# Reshaping a nanobody against a KOW domain-containing protein

The starting design is a 112-residue nanobody with no well-defined position on its target, a eukaryotic KOW domain-containing protein. All structures and binding effects described here are computed, and none comes from an experiment.

Target sequence: MSSPLSKELREKHSVRAMPIRRDDEVTVVRGTYKGREGKVVQVYRKKWVIHIERVTREKVNGASAPIGIHPSNVVINKLKLDHSRQAVLDRKGKKESMQEVSPNNDLSLHDH

Starting nanobody: EVQLVESGGGLVQAGGSLRLSCVASGIDIKYGSTAWYRQPPGNERDWVATIIDDNTFYADSVKGRFTVSRDNAKNTLYLQMNSLEPEDTATYYCWDGRHRIWGQGTLVTVSS

Predicted structure:
């Protein structure tokens, strides 16, 4: 259950998409709520939806109900990082950058 | 210091135009998700417009009249407001989603 990264994050990490997680910050880019942004508060893998902070509808009786958003309709603009997630970013970033072969024992430079 | 500073608000007659600016300092808004909100007198803060990467999104009440843009060299977000109506009277706030910060607001008053 993955979402595309923002342009900034793709450039920073050399990764195009990541599995969506609670506490990631996203912007809705498709559908009725496009343009809305917030923190992911719930991920429902069985239903293939997420709930985003402050993206709700008001029922006729005045109560708020969360809106289910499909992960393909959002862009991650801030990743929640921890050690395990950074390791995933590093692994995926190396795979995507391996198409640029460096033939020497260079301590480059590109984000390790 | 990290802040967003709005300017360009004022009194304008219905049918008129204003351009609001939001200058960021201490943070870079170049690629992130940034937005305009407004708070009419006595009401809650409402979403107006969002820009993320090269995509722009607008609330239905302002589509066709307002345009959001960003000048990355000046680290500045703009809101061009045309065909203003009295219902557009509000304090307008800049919001940065990556850092979850607000500007101080700039008051727009549209007189009939």
């Amino acid at each position: 259950m993955s979402s595309p990264l923002s342009k900034e994050l793709r450039e920073k990490h050399s990764v195009r998409a990541m599995p969506i997680r609670r506490d990631d910050e996203v912007t809705v880019v498709r559908g009725t709520y496009k343009g809305r942004e917030g923190k992911v508060v719930q991920v429902y893998r069985k239903k293939w939806v997420i709930h985003i902070e402050r993206v709700t509808r008001e029922k006729v009786n005045g109560a708020s109900a969360p809106i289910g958003i499909h992960p393909s309709n959002v862009v991650i603009n801030k990743l929640k990082l921890d050690h395990s997630r950074q390791a995933v970013l590093d692994r995926k970033g190396k795979k995507e950058s391996m198409q640029e072969v460096s033939p020497n024992n260079d301590l480059s430079l590109h984000d390790h | 210091e990290v802040q967003l500073v709005e300017s360009g608000g004022g009194l304008v007659q219905a049918g008129g135009s204003l351009r609001l600016s939001c200058v960021a300092s201490g943070i870079d808004i170049k690629y992130g998700s940034t937005a305009w909100y407004r708070q009419p007198p006595g009401n809650e803060r409402d979403w107006v417009a969002t820009i993320i990467d090269d995509n722009t999104f607008y609330a239905d009440s302002v589509k066709g009249r307002f345009t959001v843009s960003r000048d990355n060299a000046k680290n500045t977000l703009y809101l061009q407001m045309n065909s203003l109506e009295p219902e557009d009277t509000a304090t307008y706030y800049c919001w940065d989603g990556r850092h979850r910060i607000w500007g101080q607001g700039t008051l727009v008053t549209v007189s009939s």

Residues are numbered sequentially along each chain, without an antibody numbering scheme. Each round makes substitutions in the current lead, the best design so far, and is judged against it.

## CDR2 and neighboring CDR1

Round 1 tries Asp53→Glu in CDR2, and the predicted binding verdict is unfavorable. The side chain keeps its charge and grows by one carbon. Neither version settles on the target, so contacts cannot explain the drop.

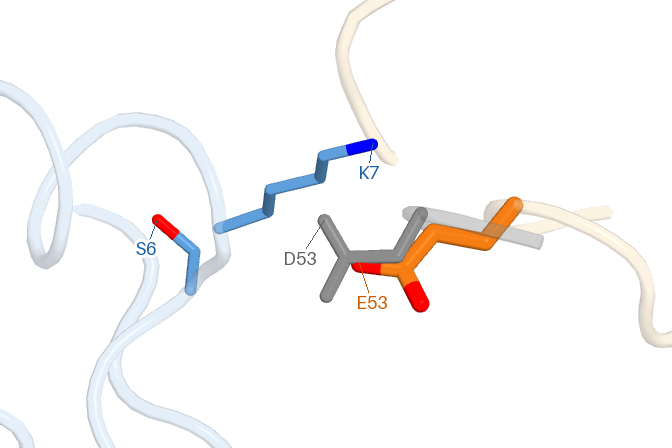
Asp53→Glu near target Ser6 and Lys7, with the old side chain gray, the new one orange and target residues blue. These views use one predicted model apiece and draw its polar contacts as dashes; the text counts only contacts that most of the models share.

In round 2, Thr50→Pro in CDR2 yields a looser predicted binder. Proline removes a hydroxyl and a backbone NH and may distort the local structure, though the placement is too uncertain to tell.

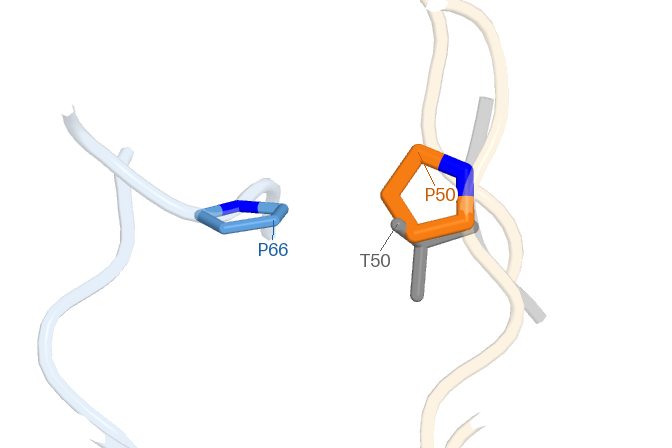
Thr50→Pro near target Pro66, with the old binder laid onto the new pose.

Round 3 makes Ser33→Arg in CDR1, which in silico should lower affinity. A small polar residue becomes long and positive, and there is still no reliable interface to interpret. The starting design remains the current lead.

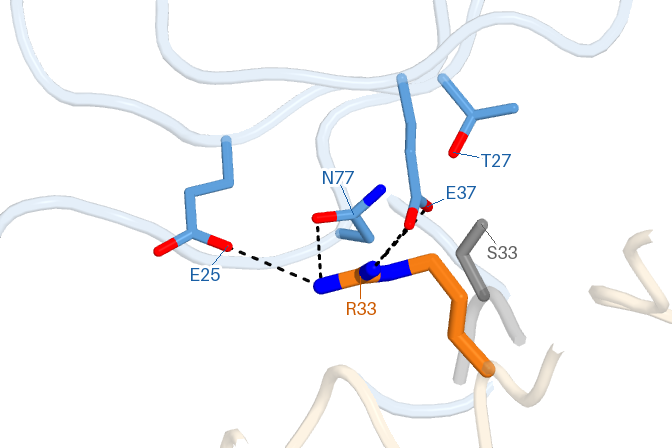
Ser33→Arg with target Glu25, Thr27, Glu37 and Asn77.

For Asn55→Leu in CDR2, round 4, the computed verdict is favorable. The nanobody now takes a defined position, with Leu55 just grazing target Val29. A nonpolar side chain suits a valine neighbor, but so light a touch hardly explains the gain. Leu55 is carried forward.

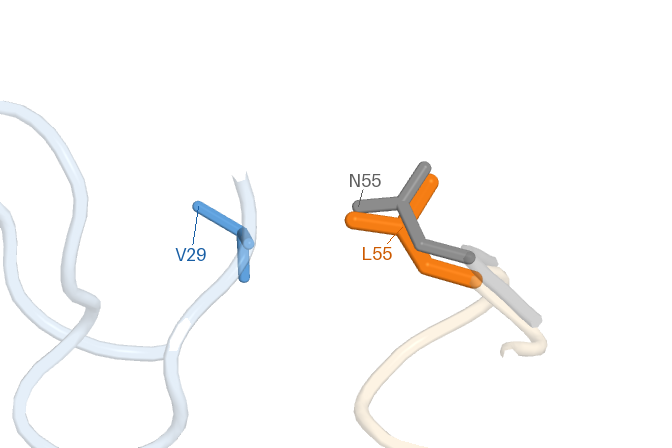
Asn55→Leu beside target Val29.

## Across the three loops

Round 5 combines Ser33→Arg, Asp53→Tyr, Phe57→Trp and Arg98→Leu, yielding a much looser predicted binder. In the current lead, Ser33 hydrogen-bonds to target Thr27, while Asp53 rests against target Ser6 and Lys7 and bonds to the Lys7 backbone. Phe57 in CDR2 covers target Val29, Lys34 and Gly35. Arg98 in CDR3 forms a salt bridge with target Glu8 and a hydrogen bond from its own backbone to target Lys78.

The variant has no dependable placement. Added bulk and lost polar contacts are both plausible causes, and no single substitution can be blamed.

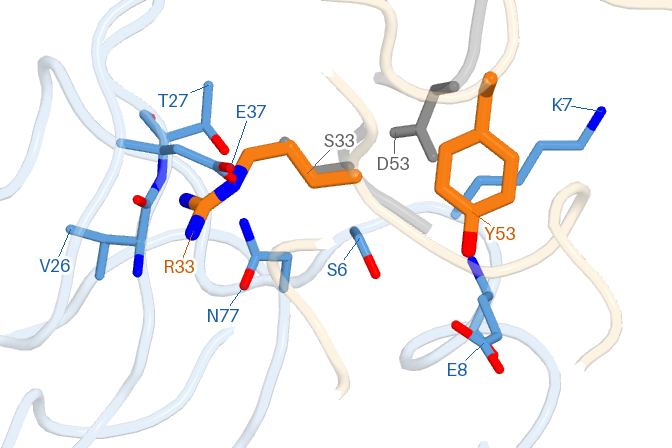
Asp53→Tyr and Ser33→Arg near target Ser6, Lys7, Thr27 and Glu37, with the variant laid onto the earlier pose.

Round 6 brings Ser33→Glu, Asp53→Lys, Leu55→Phe and Arg98→Thr, which together should lower modelled affinity sharply. The defined pose again disappears. Glu33 would put a negative charge near target Glu37, and Lys53 a positive one near target Lys7, so repulsion may contribute.

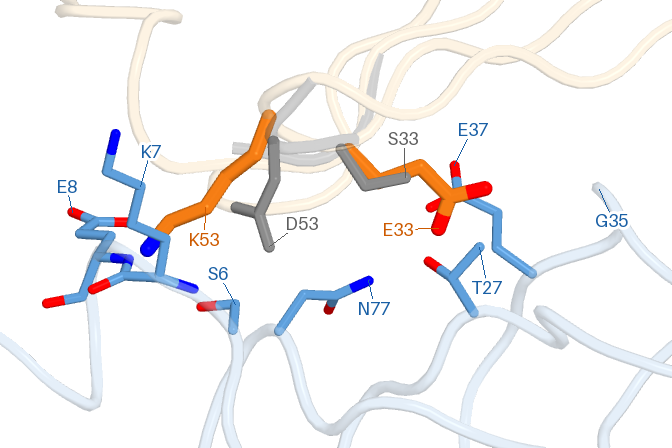
Ser33→Glu and Asp53→Lys near target Lys7, Glu8, Thr27 and Glu37, with the variant laid onto the earlier pose.

Round 7 tests Arg98→Asn, and the predicted verdict is favorable. The salt bridge to target Glu8 gives way to hydrogen bonds with Glu8 and with target Asn77, including its backbone. The bond to target Lys78 survives. A short amide can both donate and accept hydrogen bonds, which may serve this polar spot better than a long, flexible charge. Asn98 joins the current lead.

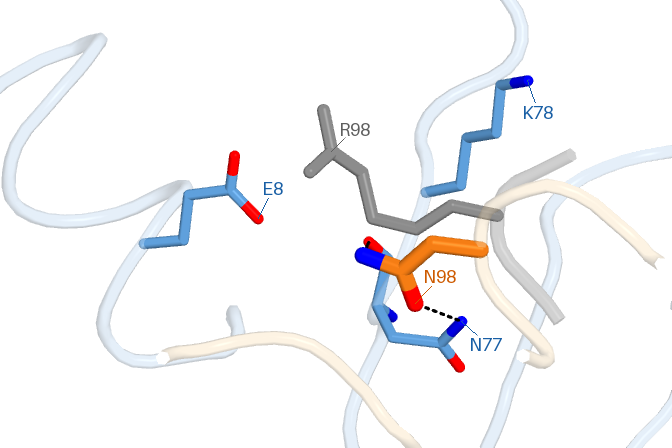
Arg98→Asn with target Glu8, Asn77 and Lys78.

In round 8, Asp53→Glu, Leu55→Ser, Gly97→Leu and Asn98→Arg yield a far looser binder in the model. Glu53 keeps the aspartate's contacts, while Ser55 loses touch with the target. In CDR3, Gly97 only brushed target Glu25, Glu37 and Asn77, whereas Leu97 presses against Glu25, Glu37 and Gly38. Arg98 regains its salt bridge but gives up the asparagine's hydrogen bonds.

Elsewhere, binder Ser33 leaves target Asn77, binder Trp95 loses a hydrogen bond to target Glu37, and binder Arg100 loses a salt bridge to target Glu25. The set also undoes both earlier gains, so blame cannot be assigned.

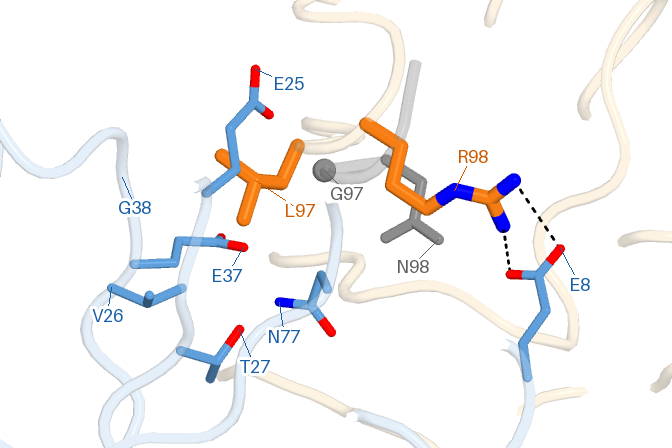
Gly97→Leu and Asn98→Arg with target Glu8, Glu25, Glu37, Gly38 and Asn77.

Round 9 makes Gly97→Phe alone, and computed affinity should fall steeply. Glycine's light contacts are replaced by an uncertain placement of the whole nanobody. The current lead, otherwise unchanged, may not accommodate the ring or the loss of glycine's flexibility.

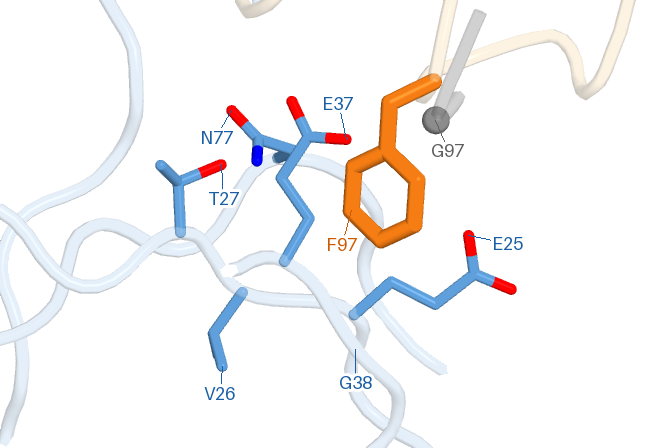
Gly97→Phe with target Glu25, Thr27, Glu37, Gly38 and Asn77.

Round 10 returns to Asp53→Glu, and the predicted verdict is strongly unfavorable. Glutamate keeps the same contacts with target Ser6 and Lys7, while binder Ser33 slips away from target Asn77. That small difference does not account for so large a drop.

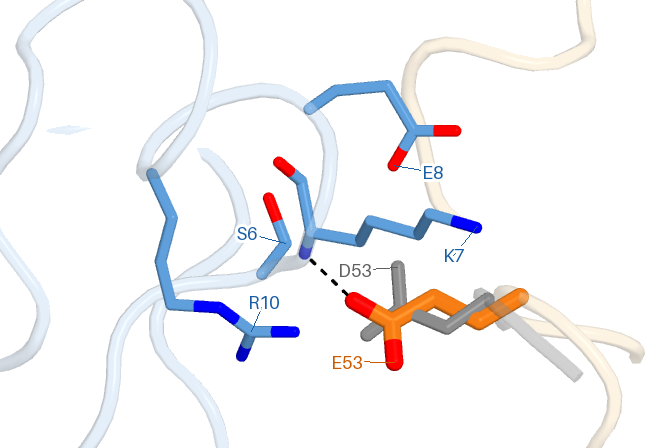
Asp53→Glu with target Ser6, Lys7, Glu8 and Arg10.

Round 11 applies Ser33→Ala, Ala35→Pro, Thr50→Ile and Phe57→Arg, yielding a much looser predicted binder. In the current lead, Ser33 hydrogen-bonds to target Thr27 and Glu37, Ala35 in CDR1 skims Glu37, and Thr50 bonds to the backbone of target Gly35. The variant removes both hydroxyls and the Phe57 ring and adds a rigid proline. Any of these could explain why it no longer docks consistently.

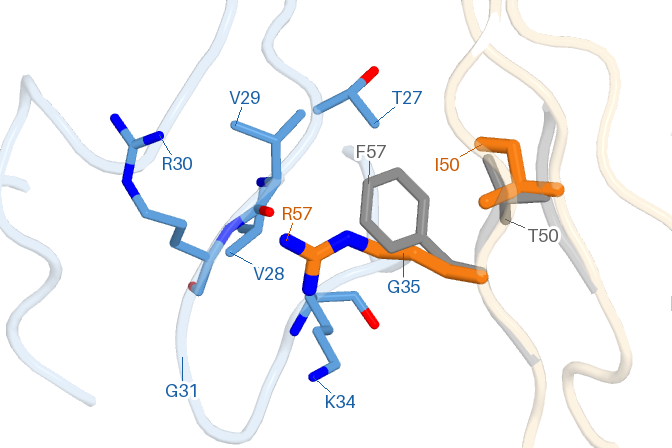
Phe57→Arg and Thr50→Ile near target Thr27, Val29, Lys34 and Gly35, with the variant laid onto the earlier pose.

## CDR3 and the target's glutamates

In round 12, Arg100→Glu should lower affinity in silico. Arg100 forms salt bridges with the target's Glu25 and Glu53. Glu100 finds a new partner in target Lys78 but sits close to the like charge of Glu25. The new bridge apparently cannot repay the lost attraction and added repulsion.

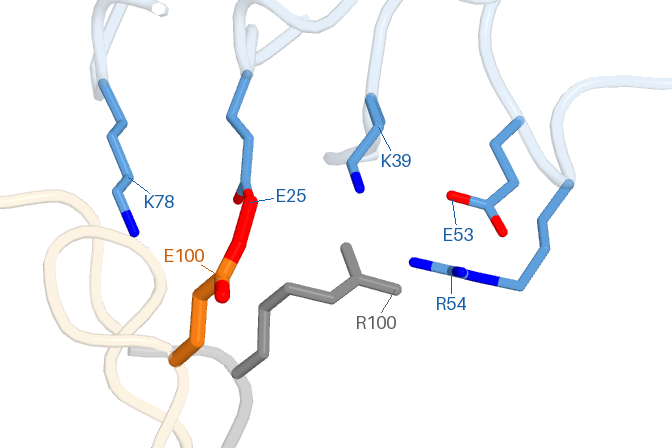
Arg100→Glu with the target's Glu25, Lys39, Glu53, Arg54 and Lys78.

For Asn98→Asp, round 13, the modelled verdict is strongly unfavorable. Asp98 still lies against target Asn77, but the hydrogen bonds are gone and its negative charge faces target Glu8. The two side chains are nearly the same shape, which points to charge and the lost amide donor as the cause.

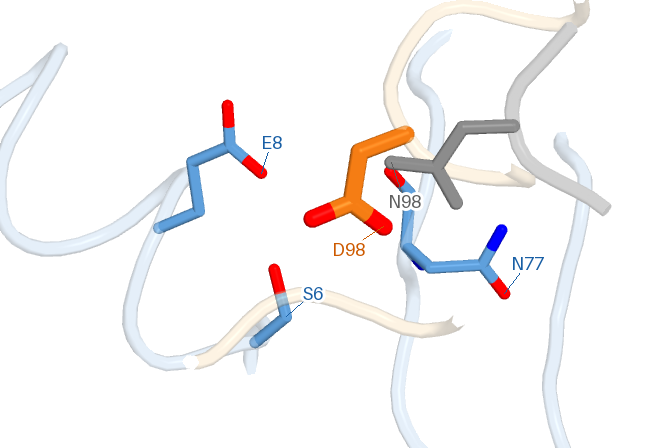
Asn98→Asp with target Ser6, Glu8 and Asn77.

Round 14 tries Gly97→Asn, which yields a looser predicted binder. Asn97 leans on target Glu37 and hydrogen-bonds to target Asn77, more contact than glycine makes. These contacts do not explain the loss, and they show that an added hydrogen bond need not improve a design.

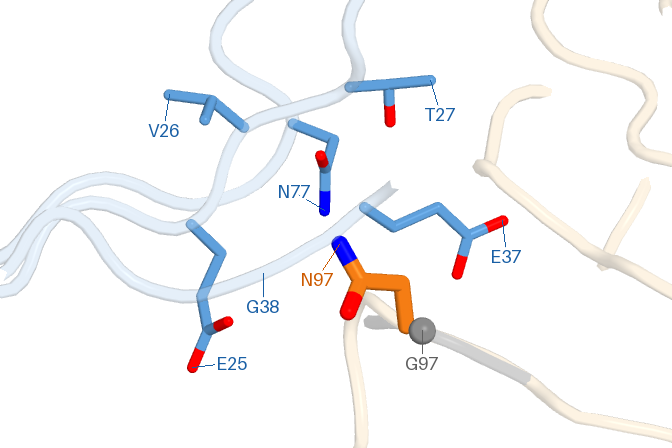
Gly97→Asn with target Glu25, Thr27, Glu37 and Asn77.

## CDR2 and CDR3 against the target's strands

Round 15 makes Ile52→Ala in CDR2, which should greatly lower computed affinity. Ile52 nestles against target Thr27 and Val75, and with alanine the pose becomes unreliable. A methyl group is probably too small to fill this largely nonpolar spot. The round 7 design remains the current lead.

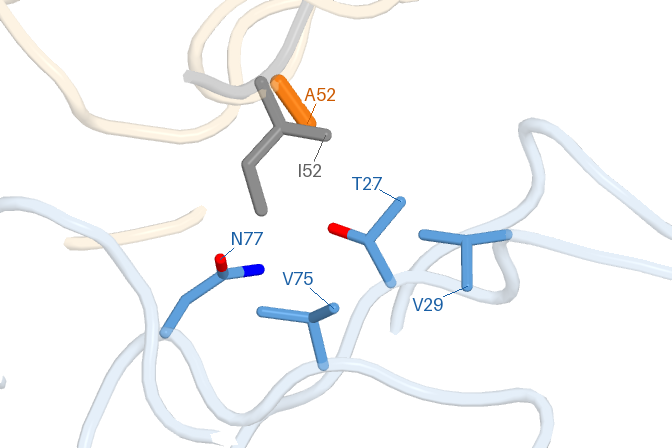
Ile52→Ala with target Thr27, Val29, Val75 and Asn77.

Round 16 combines Ile52→Leu, Asp53→Glu, Gly97→Phe and His99→Asn, and the predicted verdict is favorable. Leu52 preserves the packing against target Thr27 and Val75. Glu53 keeps its contacts and also bonds to the backbone of target Glu8. Phe97 lies across target Glu25, Glu37 and Gly38, while position 99 in CDR3 makes no lasting contact before or after.

Binder Thr50 now touches target Glu37, and binder Asn98 gains a hydrogen bond to target Glu25. Binder Ser33 loses contact with target Asn77, and binder Trp95 loses its bond to Glu37.

Glu53 and Phe97 each scored much worse alone in the same lead, so their effects evidently depend on the accompanying changes. A small shift in seating may make room for them, but no one substitution can take the credit. All four are kept.

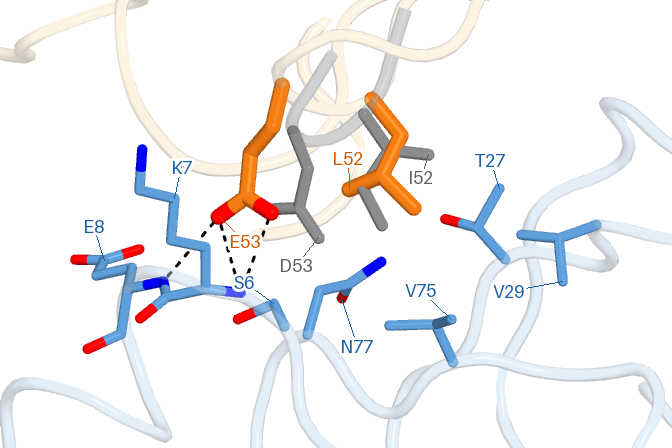
Asp53→Glu and Ile52→Leu with target Ser6, Lys7, Glu8, Thr27 and Val75.

## The assembled interface

The round 16 design is the best overall, predicted to bind far better than the start, with moderate confidence in its interface. It differs from the start at Leu52, Glu53, Leu55, Phe97, Asn98 and Asn99.

Final nanobody: EVQLVESGGGLVQAGGSLRLSCVASGIDIKYGSTAWYRQPPGNERDWVATILEDLTFYADSVKGRFTVSRDNAKNTLYLQMNSLEPEDTATYYCWDFNNRIWGQGTLVTVSS

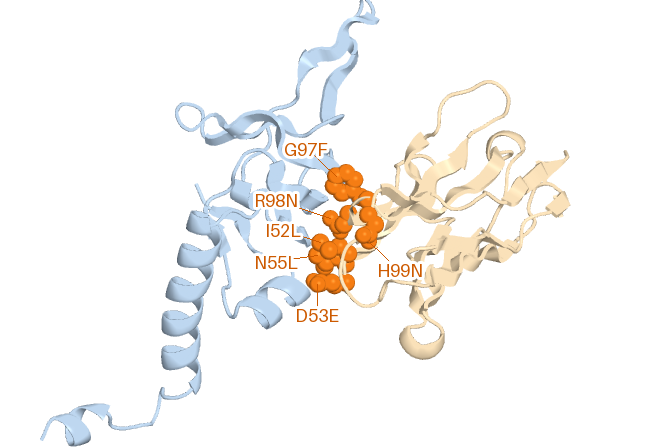
The final complex, with the target pale blue, the binder pale orange and the changed side chains as orange spheres.

## What this target wants

The predictions favor nonpolar packing flanked by well-matched polar groups. Binder position 52 needs a side chain the size of leucine or isoleucine against target Thr27 and Val75. Position 98 prefers a neutral amide that bonds to target Asn77 and a nearby glutamate, and position 100 a positive charge facing target Glu25. Leucine is favored over asparagine at 55, despite making little contact.

The best design also keeps the small hydroxyl residues Ser33 and Thr50, and Phe57 over target Val29, Lys34 and Gly35. Every variant altering them fares worse, though none does so singly from a well-defined pose. Binder Tyr31, against target Glu8, and framework Trp47, against target Gly35 and Arg36, contribute contacts but are untested.

The models argue against acids at 98 or 100 and against trimming 52 to alanine. They also disfavor adding Glu53 or Phe97 alone, as both are favored only within the combination that includes Leu52 and Asn99.